Nanobody designs against a VapC family toxin

The target is a VapC family toxin of a type II toxin-antitoxin system from the DPANN group.

Target sequence: MIGVDSDCIIDFLRGKKEAVAIIDRHKEHIVTTDINIFEIFMGIYLKKMINTKEEEAARLFFSSLQILEGTGWGIRAAQVLSTLIKQGKEIEQNDGMIASILTTNGCDGIITRNSNHFSRIPHLKVVAY

Starting nanobody, numbered sequentially rather than by an antibody scheme: QVQLVESGGGSVQAGGSLRLSCAASGRTFDVYLYAWFRQAPGKERENVAVISRKRGRAYYAESVKGRFTISRDNAKNTVYLQMNSLKPEDTAVYYCAATDRLPNYDFGESGFDYWGQGTQVTVSS

Folding the sequences together gives this model.
């Protein structure tokens, strides 16, 4: 299993060659989270005119992936984020939640455009493109 | 690569039903996304339904939701389109299509690499 971050999903949906190549390489093993779904659809629904083809494509993309769920990630996210805040190394709250959903489900890697999003998170290997 | 052959088309009265079949041959059936497209005379080809690989999650065009069901039988390497409550506006050539790529914003017919020959569906009033 390897997670895919929202930035990579956005680049893939827009056809960016590097994102297409790395997602295609891992397509049998990629997973994502409801936090990533939320982020993608927030971007779609914030437009003044919703592009129905984009909405349809995003829905189909996510229906083709395993979405990791379960319990316990909330406590783990709070532990990870609070530790980073105390160290002066605060990260985006959604990134901490994404990482914690992945790691509590036994996923130890994430694909992202910018490794800085996840480099501070323990036990999660970052695959940048 | 995969070869696709459609069957099951024909003529039916409005309100009737048809089941289309798409027999797939070639490499591993379960690595492909499968779709049905249709093209009415003088119109662009449009996506009707998509079934994801292996577990068969489905997407439907709004115009066919609740009336059409896409399914796959991995033992027979076959994809089906069950069409119920047919309307004259469903009259078209129906095409089976496949790809091993995940869909993006350009996922329409250009996102599919393998196509069948098409089967005619005619719905009369």
């Amino acid at each position: 299993m390897i997670g895919v971050d929202s930035d990579c999903i956005i680049d893939f949906l827009r056809g960016k060659k590097e994102a297409v190549a790395i997602i295609d390489r891992h397509k049998e093993h990629i997973v994502t989270t409801d936090i990533n779904i939320f982020e993608i659809f927030m971007g779609i629904y914030l437009k003044k005119m919703i592009n129905t083809k984009e909405e349809e494509a995003a829905r189909l993309f996510f229906s083709s992936l395993q979405i990791l769920e379960g319990t316990g990630w909330g406590i783990r996210a709070a532990q990870v984020l609070s530790t980073l805040i105390k160290q002066g190394k605060e990260i985006e709250q959604n990134d901490g939640m994404i990482a914690s959903i992945l790691t509590t489900n036994g996923c130890d890697g994430i694909i992202t455009r910018n490794s800085n999003h996840f480099s501070r998170i323990p036990h999660l290997k970052v695959v940048a493109y | 690569q995969v070869q696709l052959v459609e069957s099951g088309g024909g003529s039916v009265q409005a309100g009737g039903s048809l089941r289309l079949s798409c027999a797939a041959s070639g490499r591993t059936f379960d690595v492909y996304l499968y779709a049905w497209f249709r093209q009415a005379p003088g119109k662009e080809r449009e996506n009707v339904a998509v079934i994801s690989r292996k577990r068969g999650r489905a997407y439907y065009a709004e115009s066919v939701k609740g009336r059409f069901t896409i399914s796959r039988d991995n033992a027979k390497n076959t994809v089906y389109l069950q069409m119920n409550s047919l309307k004259p506006e469903d009259t078209a050539v129906y095409y089976c299509a496949a790809t091993d790529r995940l869909p993006n914003y350009d996922f329409g017919e250009s996102g599919f690499d393998y196509w069948g020959q098409g089967t005619q569906v005619t719905v009369s009033s």

Every structure and effect on binding described here is a computer prediction, not a measurement.

1. With the starting nanobody as the template, what do the CDR3 changes D100G and P103R do? Result: The predicted effect is strongly negative. In the template, binder D100 holds target K27 through a salt bridge and a backbone hydrogen bond, while binder P103 rests against target L60 and F61. The new design cannot be placed reliably, so its contacts are unknown. Glycine gives up the charge, and arginine brings a long, charged side chain to a hydrophobic spot, so either could be responsible.

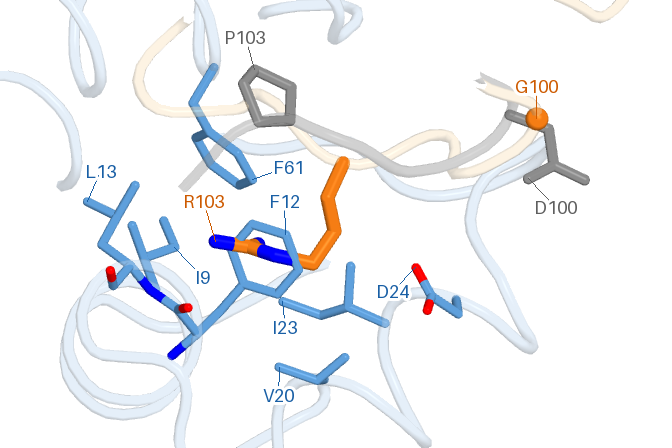
P103R and D100G are laid onto the template's pose near target F12, L13, D24 and F61, with old side chains in gray, new ones in orange and target residues in blue. In every panel, a dashed line is a polar contact in that particular model; some don't hold up in repeat predictions, and the text doesn't count them.

2. What happens when the only change is L102E, in CDR3? Result: It is predicted to weaken binding greatly. Binder L102 sits among target F12, F61 and L65, and with glutamate there the model finds no convincing arrangement of the complex. The likely reason is that a carboxylate is costly to remove from water, and these nonpolar neighbors offer it no compensation.

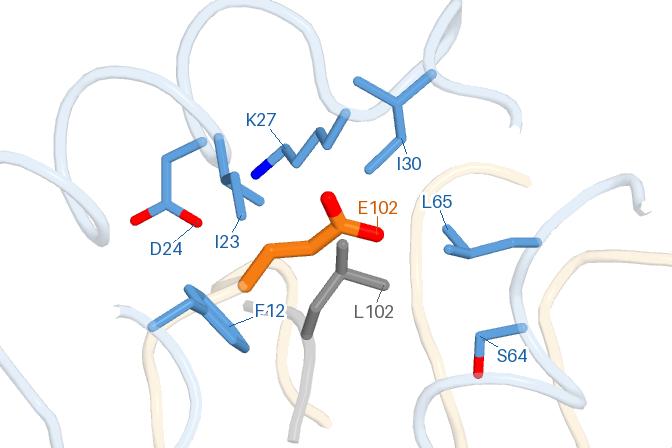
L102E is overlaid on the template's pose beside target F12, I23, K27, I30 and L65.

3. How does the CDR3 pair L102N and F107W fare? Result: The predicted effect is large and negative. The template uses L102 against target F12, F61 and L65, and F107 against target A57 and L60, whereas the new design has no dependable placement. Asparagine is close to leucine in size but polar, which plausibly suits that patch poorly. The bulkier tryptophan may also contribute.

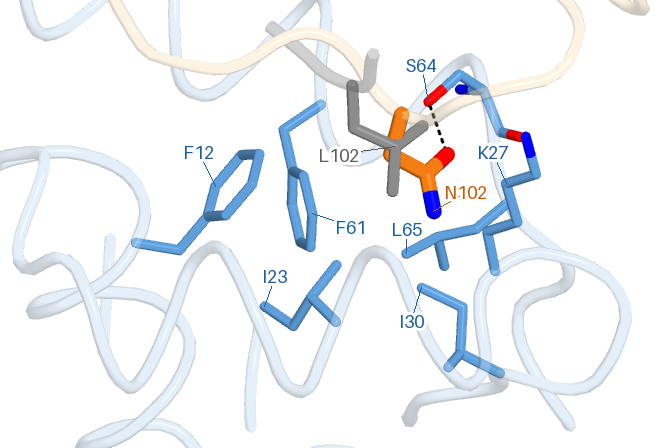
L102N is shown with target F12, I30, F61 and L65.

4. What follows from S52A, which removes a hydroxyl in CDR2? Result: It is predicted to strengthen binding, and this design becomes the template. Binder S52 lies against target S64, which the alanine only grazes. Elsewhere, binder Y32 gains contact with target K27 and a hydrogen bond to the backbone of target S64, and the backbones of binder R57 and target S63 form a hydrogen bond. Binder R53 loses its bond to the target K27 backbone, and binder L102 loses contact with target F61. Since alanine itself touches so little, the benefit may come from letting its neighbors settle differently.

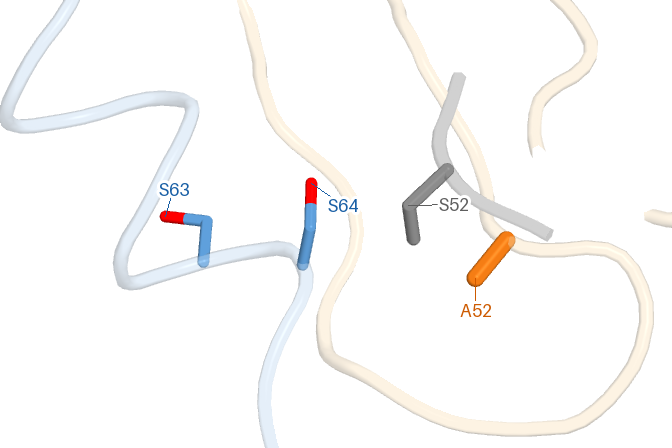
S52A appears next to target S63 and S64.

5. What is the effect of two arginines in CDR3, P103R and F107R? Result: The pair is predicted to weaken binding sharply. In the template, both binder residues touch target L60, and P103 also meets target F61. No trustworthy complex emerges for the new design. Putting two charges against this hydrophobic helix face is a reasonable explanation, though neither change is tested alone.

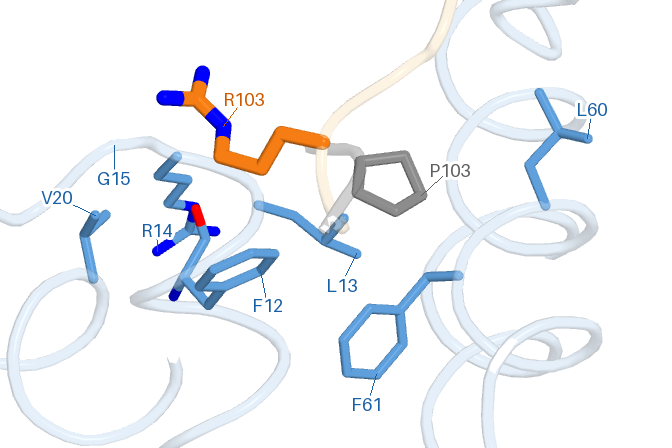
P103R is drawn with target F12, L13, L60 and F61.

6. How does the template respond to R57Y in CDR2 together with D106N in CDR3? Result: The predicted effect is positive, and both changes are carried forward. Binder R57 has a backbone hydrogen bond with target S63, contact with I67 and a salt bridge with E69. The tyrosine instead lies along target R59, L60 and S63 and hydrogen-bonds to E56. The nanobody shifts, bringing its A52 against target S63 and its R53 and K54 against target S64, while binder Y32 loses its recent contacts and K54 loses a salt bridge with target E28. An aromatic ring covering the helix may explain the gain. Binder position 106 has no lasting contact before or after, but an indirect role cannot be excluded.

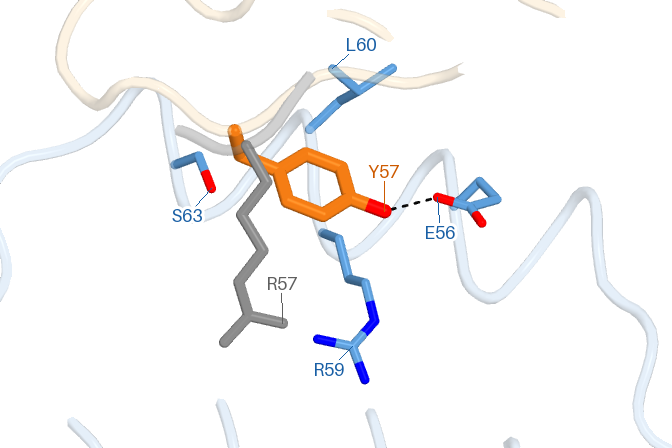
R57Y is shown by target E56, R59, L60 and S63, with the old binder laid onto the new pose.

7. What do R101S and P103W do in CDR3? Result: Their predicted effect is strongly negative. Binder R101 only brushes target D24, whereas P103 sits on target L60 and F61. The model cannot settle on a position for the new design. Tryptophan is hydrophobic, but it is far larger than proline and does not restrain the backbone, so fit or loop shape may suffer. A cost from R101S is also possible.

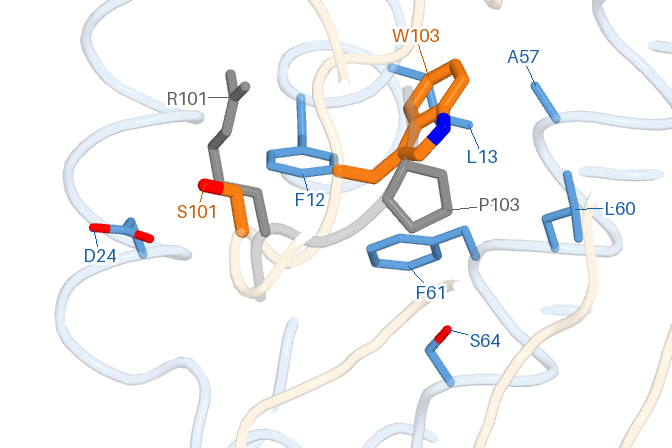
P103W and R101S are pictured with target F12, D24, L60 and F61.

8. How does K54H in CDR2 combine with L102V in CDR3? Result: The design is predicted to weaken binding by a large margin. Binder H54 keeps the lysine's contacts with target S64 and L65 and adds packing and a backbone hydrogen bond at S63. Binder V102 retains target F12 and F61 but trades L65 for I23 and K27. Binder P103 exchanges target F61 for S64, and two backbone hydrogen bonds disappear, from binder R55 to target S63 and from binder Y105 to target L13. The shorter, beta-branched valine may seat CDR3 differently, although the histidine could also disturb CDR2.

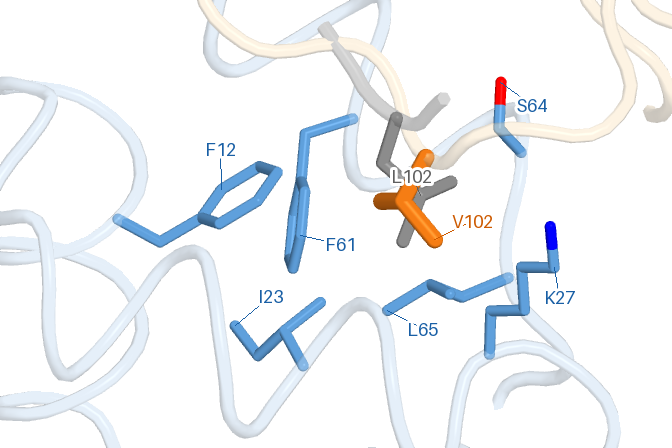
L102V is seen among target F12, I23, K27, F61 and L65.

9. What comes of the CDR3 changes L102F and Y105R? Result: The predicted effect is negative. Phenylalanine keeps the leucine's partners and also reaches target I23, K27, I30 and S64. Binder Y105 lies against target L13, R14, E54 and A57. Arginine there still hydrogen-bonds to the L13 backbone and forms a salt bridge with E54, but it loses the other packing and brings its positive charge near target R14. Those costs may outweigh the new contacts, or phenylalanine may crowd its site.

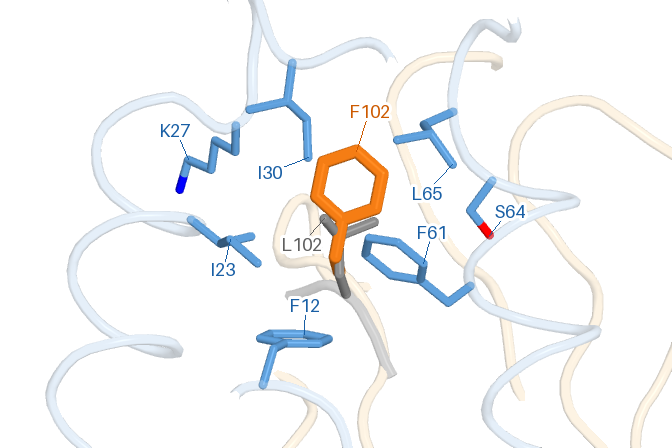
L102F is displayed with target F12, I23, I30, F61 and L65.

10. What happens with L33D in CDR1 and L102K in CDR3? Result: Together they are predicted to weaken binding. Binder D33 turns a marginal contact with target S64 into a hydrogen bond. Binder K102 touches target F12, I23 and F61, loses L65, and forms a salt bridge with target E28, as does binder K54. Lysine's long carbon stem may partly imitate leucine while its charge finds a partner, which would explain a milder loss than with glutamate. Even so, the new polar contacts apparently do not repay the cost of replacing the two leucines.

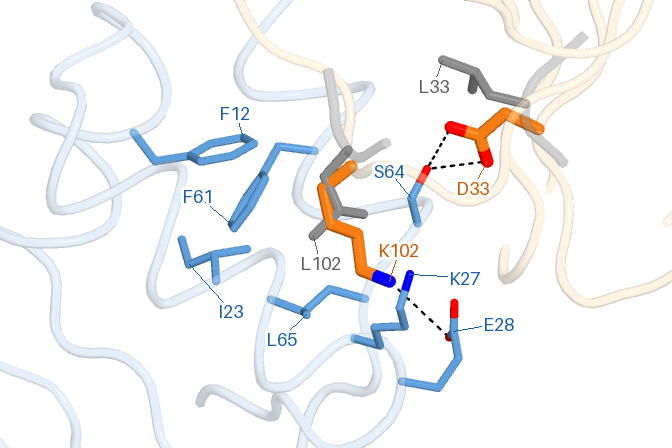
L102K and L33D are shown near target F12, E28, F61 and S64.

11. What if Y57R restores the original CDR2 arginine while Y105W enlarges a CDR3 ring? Result: The predicted effect is heavily negative. The template's Y57 lies along the target helix from E56 to S63, and its Y105 combines side-chain packing with a backbone hydrogen bond to target L13. The new design's placement is too uncertain to read contacts from. Reversing R57Y probably costs something, and tryptophan may not fit the tyrosine's site, but the two effects cannot be separated.

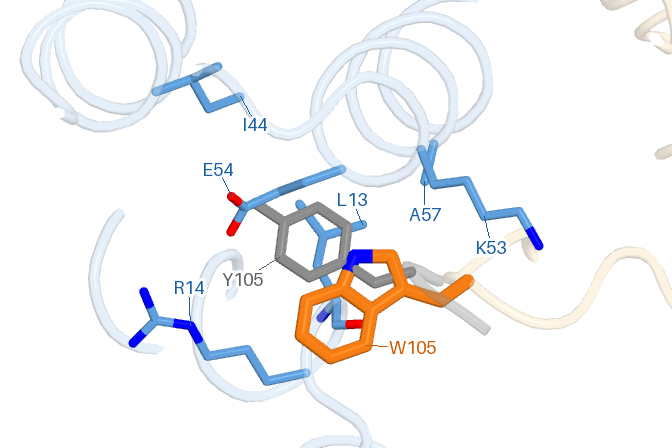
Y105W appears with target L13, R14, E54 and A57.

12. What does G111R do on its own, late in CDR3? Result: It is predicted to strengthen binding and joins the template. The glycine has no consistent target contact, whereas arginine forms a salt bridge with target D24. Binder R101 also gains contact with D24, and binder N104 hydrogen-bonds to the backbone of target F12, although binder D100 loses its salt bridge with target K27 in this model. The gain probably comes from reaching an available negative charge without giving up a hydrophobic contact.

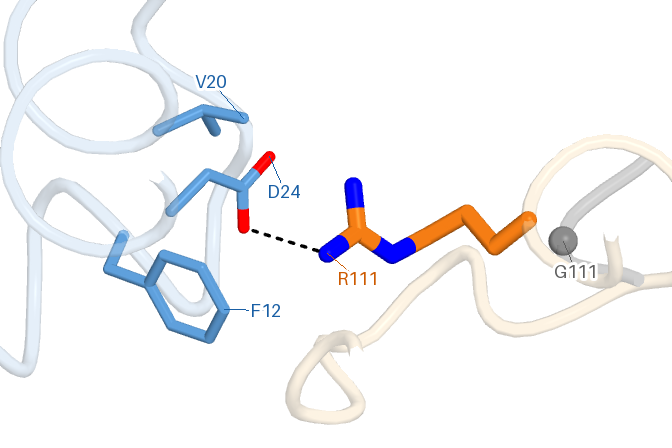
G111R is drawn beside target F12, V20 and D24.

13. How do Y59K in CDR2 and N104L in CDR3 fare? Result: The predicted effect is positive, so this design is the new template. Binder K59 touches target E56, as the tyrosine does. Binder L104 stays against target F12 and L13 but gives up the asparagine's hydrogen bond. Binder L33 gains contact with target S64 and binder L102 with target I30, while binder R101 leaves target D24. Leucine plausibly suits its nonpolar neighbors better, and lysine complements the charge of E56, but neither can be credited alone.

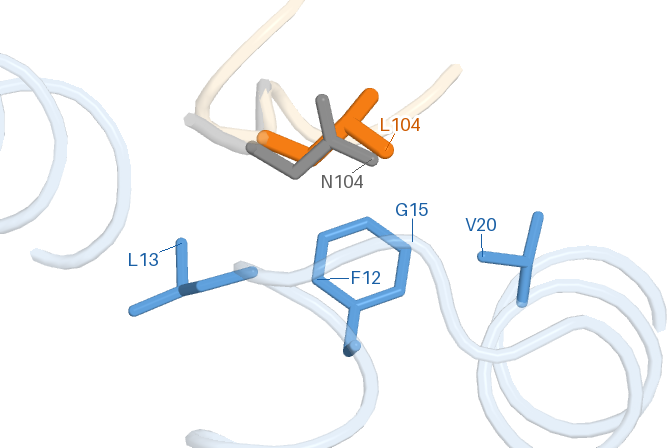
N104L is pictured with target F12, L13, G15 and V20.

14. What is the effect of K59R in CDR2 with L102G in CDR3? Result: The pair is predicted to weaken binding severely. In the template, K59 touches target E56, and L102 nestles among target F12, I30, F61, S64 and L65. The new design yields no reliable binding geometry. Arginine preserves the lysine's charge, whereas glycine removes the whole leucine side chain and loosens the loop, making L102G the likelier cause.

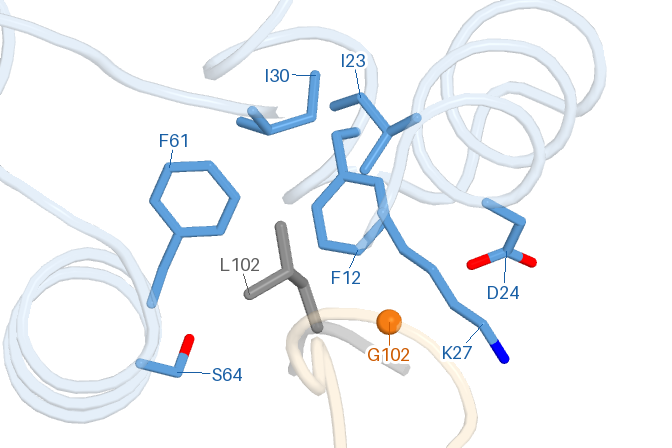
L102G is shown amid target F12, I30, F61 and S64.

15. What happens when Y57F removes a ring hydroxyl in CDR2? Result: The predicted effect is about neutral, and the template stays. By this stage binder Y57 rests on target R59 and L60 without its earlier hydrogen bond to E56. Phenylalanine keeps both contacts and also touches target E56, suggesting that the ring matters more than the hydroxyl.

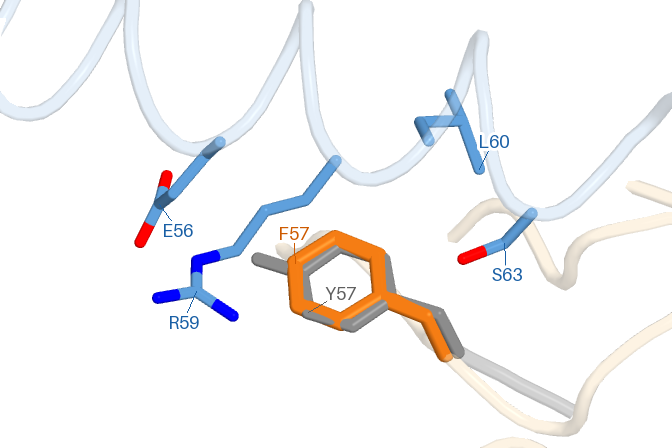
Y57F is seen alongside target E56, R59, L60 and S63.

16. How does R53K, an exchange of basic residues in CDR2, compare? Result: Predicted binding is essentially unchanged, and the change is not kept. Both binder residues touch target S64 and hydrogen-bond with it, the lysine through its own backbone. Arginine's particular head group therefore seems dispensable here.

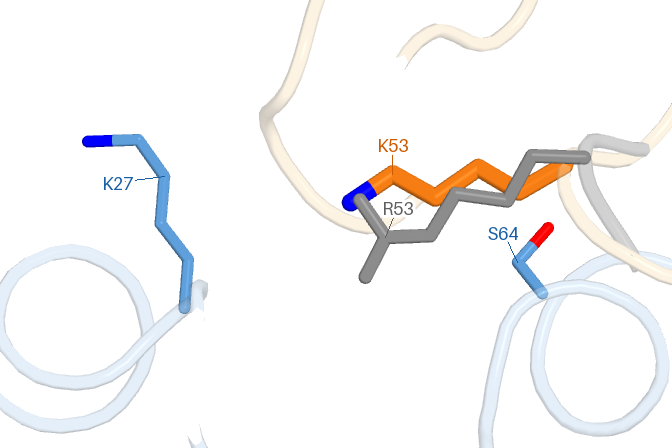
R53K is displayed with target K27 and S64.

The best design overall is design 13, which carries S52A, R57Y, Y59K, N104L, D106N and G111R and is predicted to bind far better than the starting nanobody.

Final sequence: QVQLVESGGGSVQAGGSLRLSCAASGRTFDVYLYAWFRQAPGKERENVAVIARKRGYAKYAESVKGRFTISRDNAKNTVYLQMNSLKPEDTAVYYCAATDRLPLYNFGESRFDYWGQGTQVTVSS

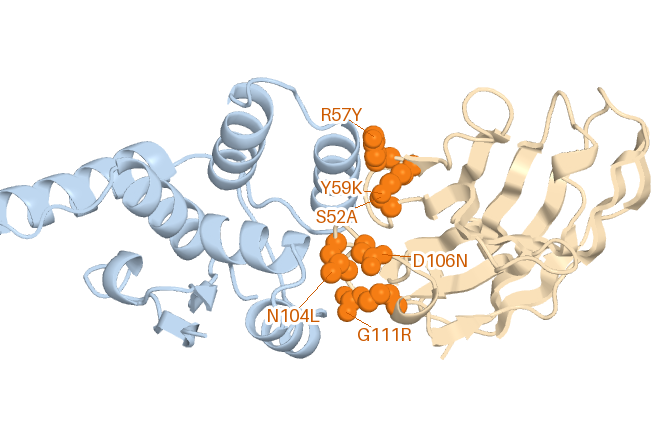
The whole final complex is shown with the target in pale blue, the binder in pale orange and the side chains that differ from the start as orange spheres.

Against this target, the predictions favor a hydrophobic stretch of CDR3. Binder L102 fits among target F12, I30, F61 and L65, binder P103 covers target L60 and F61, and binder L104 meets target F12 and L13. Binder Y105 adds a ring against target R14, E54 and A57 and a backbone hydrogen bond with L13. Every design that replaces L102, P103 or Y105 is predicted to bind more weakly, although only L102E is tested alone.

In CDR2, the predictions favor a small alanine at 52 and an aromatic ring at 57, where tyrosine and phenylalanine do about equally well, and they accept arginine or lysine at 53. In the final model, binder K54 and R55 form backbone hydrogen bonds with target S63. Charge appears most useful around the hydrophobic center: binder R111 pairs with target D24, binder D100 with target K27, and the binder's framework K65 with target E56, which binder K59 also touches. The predictions argue against putting charged or polar residues at binder positions 102 and 103, shrinking L102, or enlarging the side chains at 102, 103 and 105, even when a change adds contacts.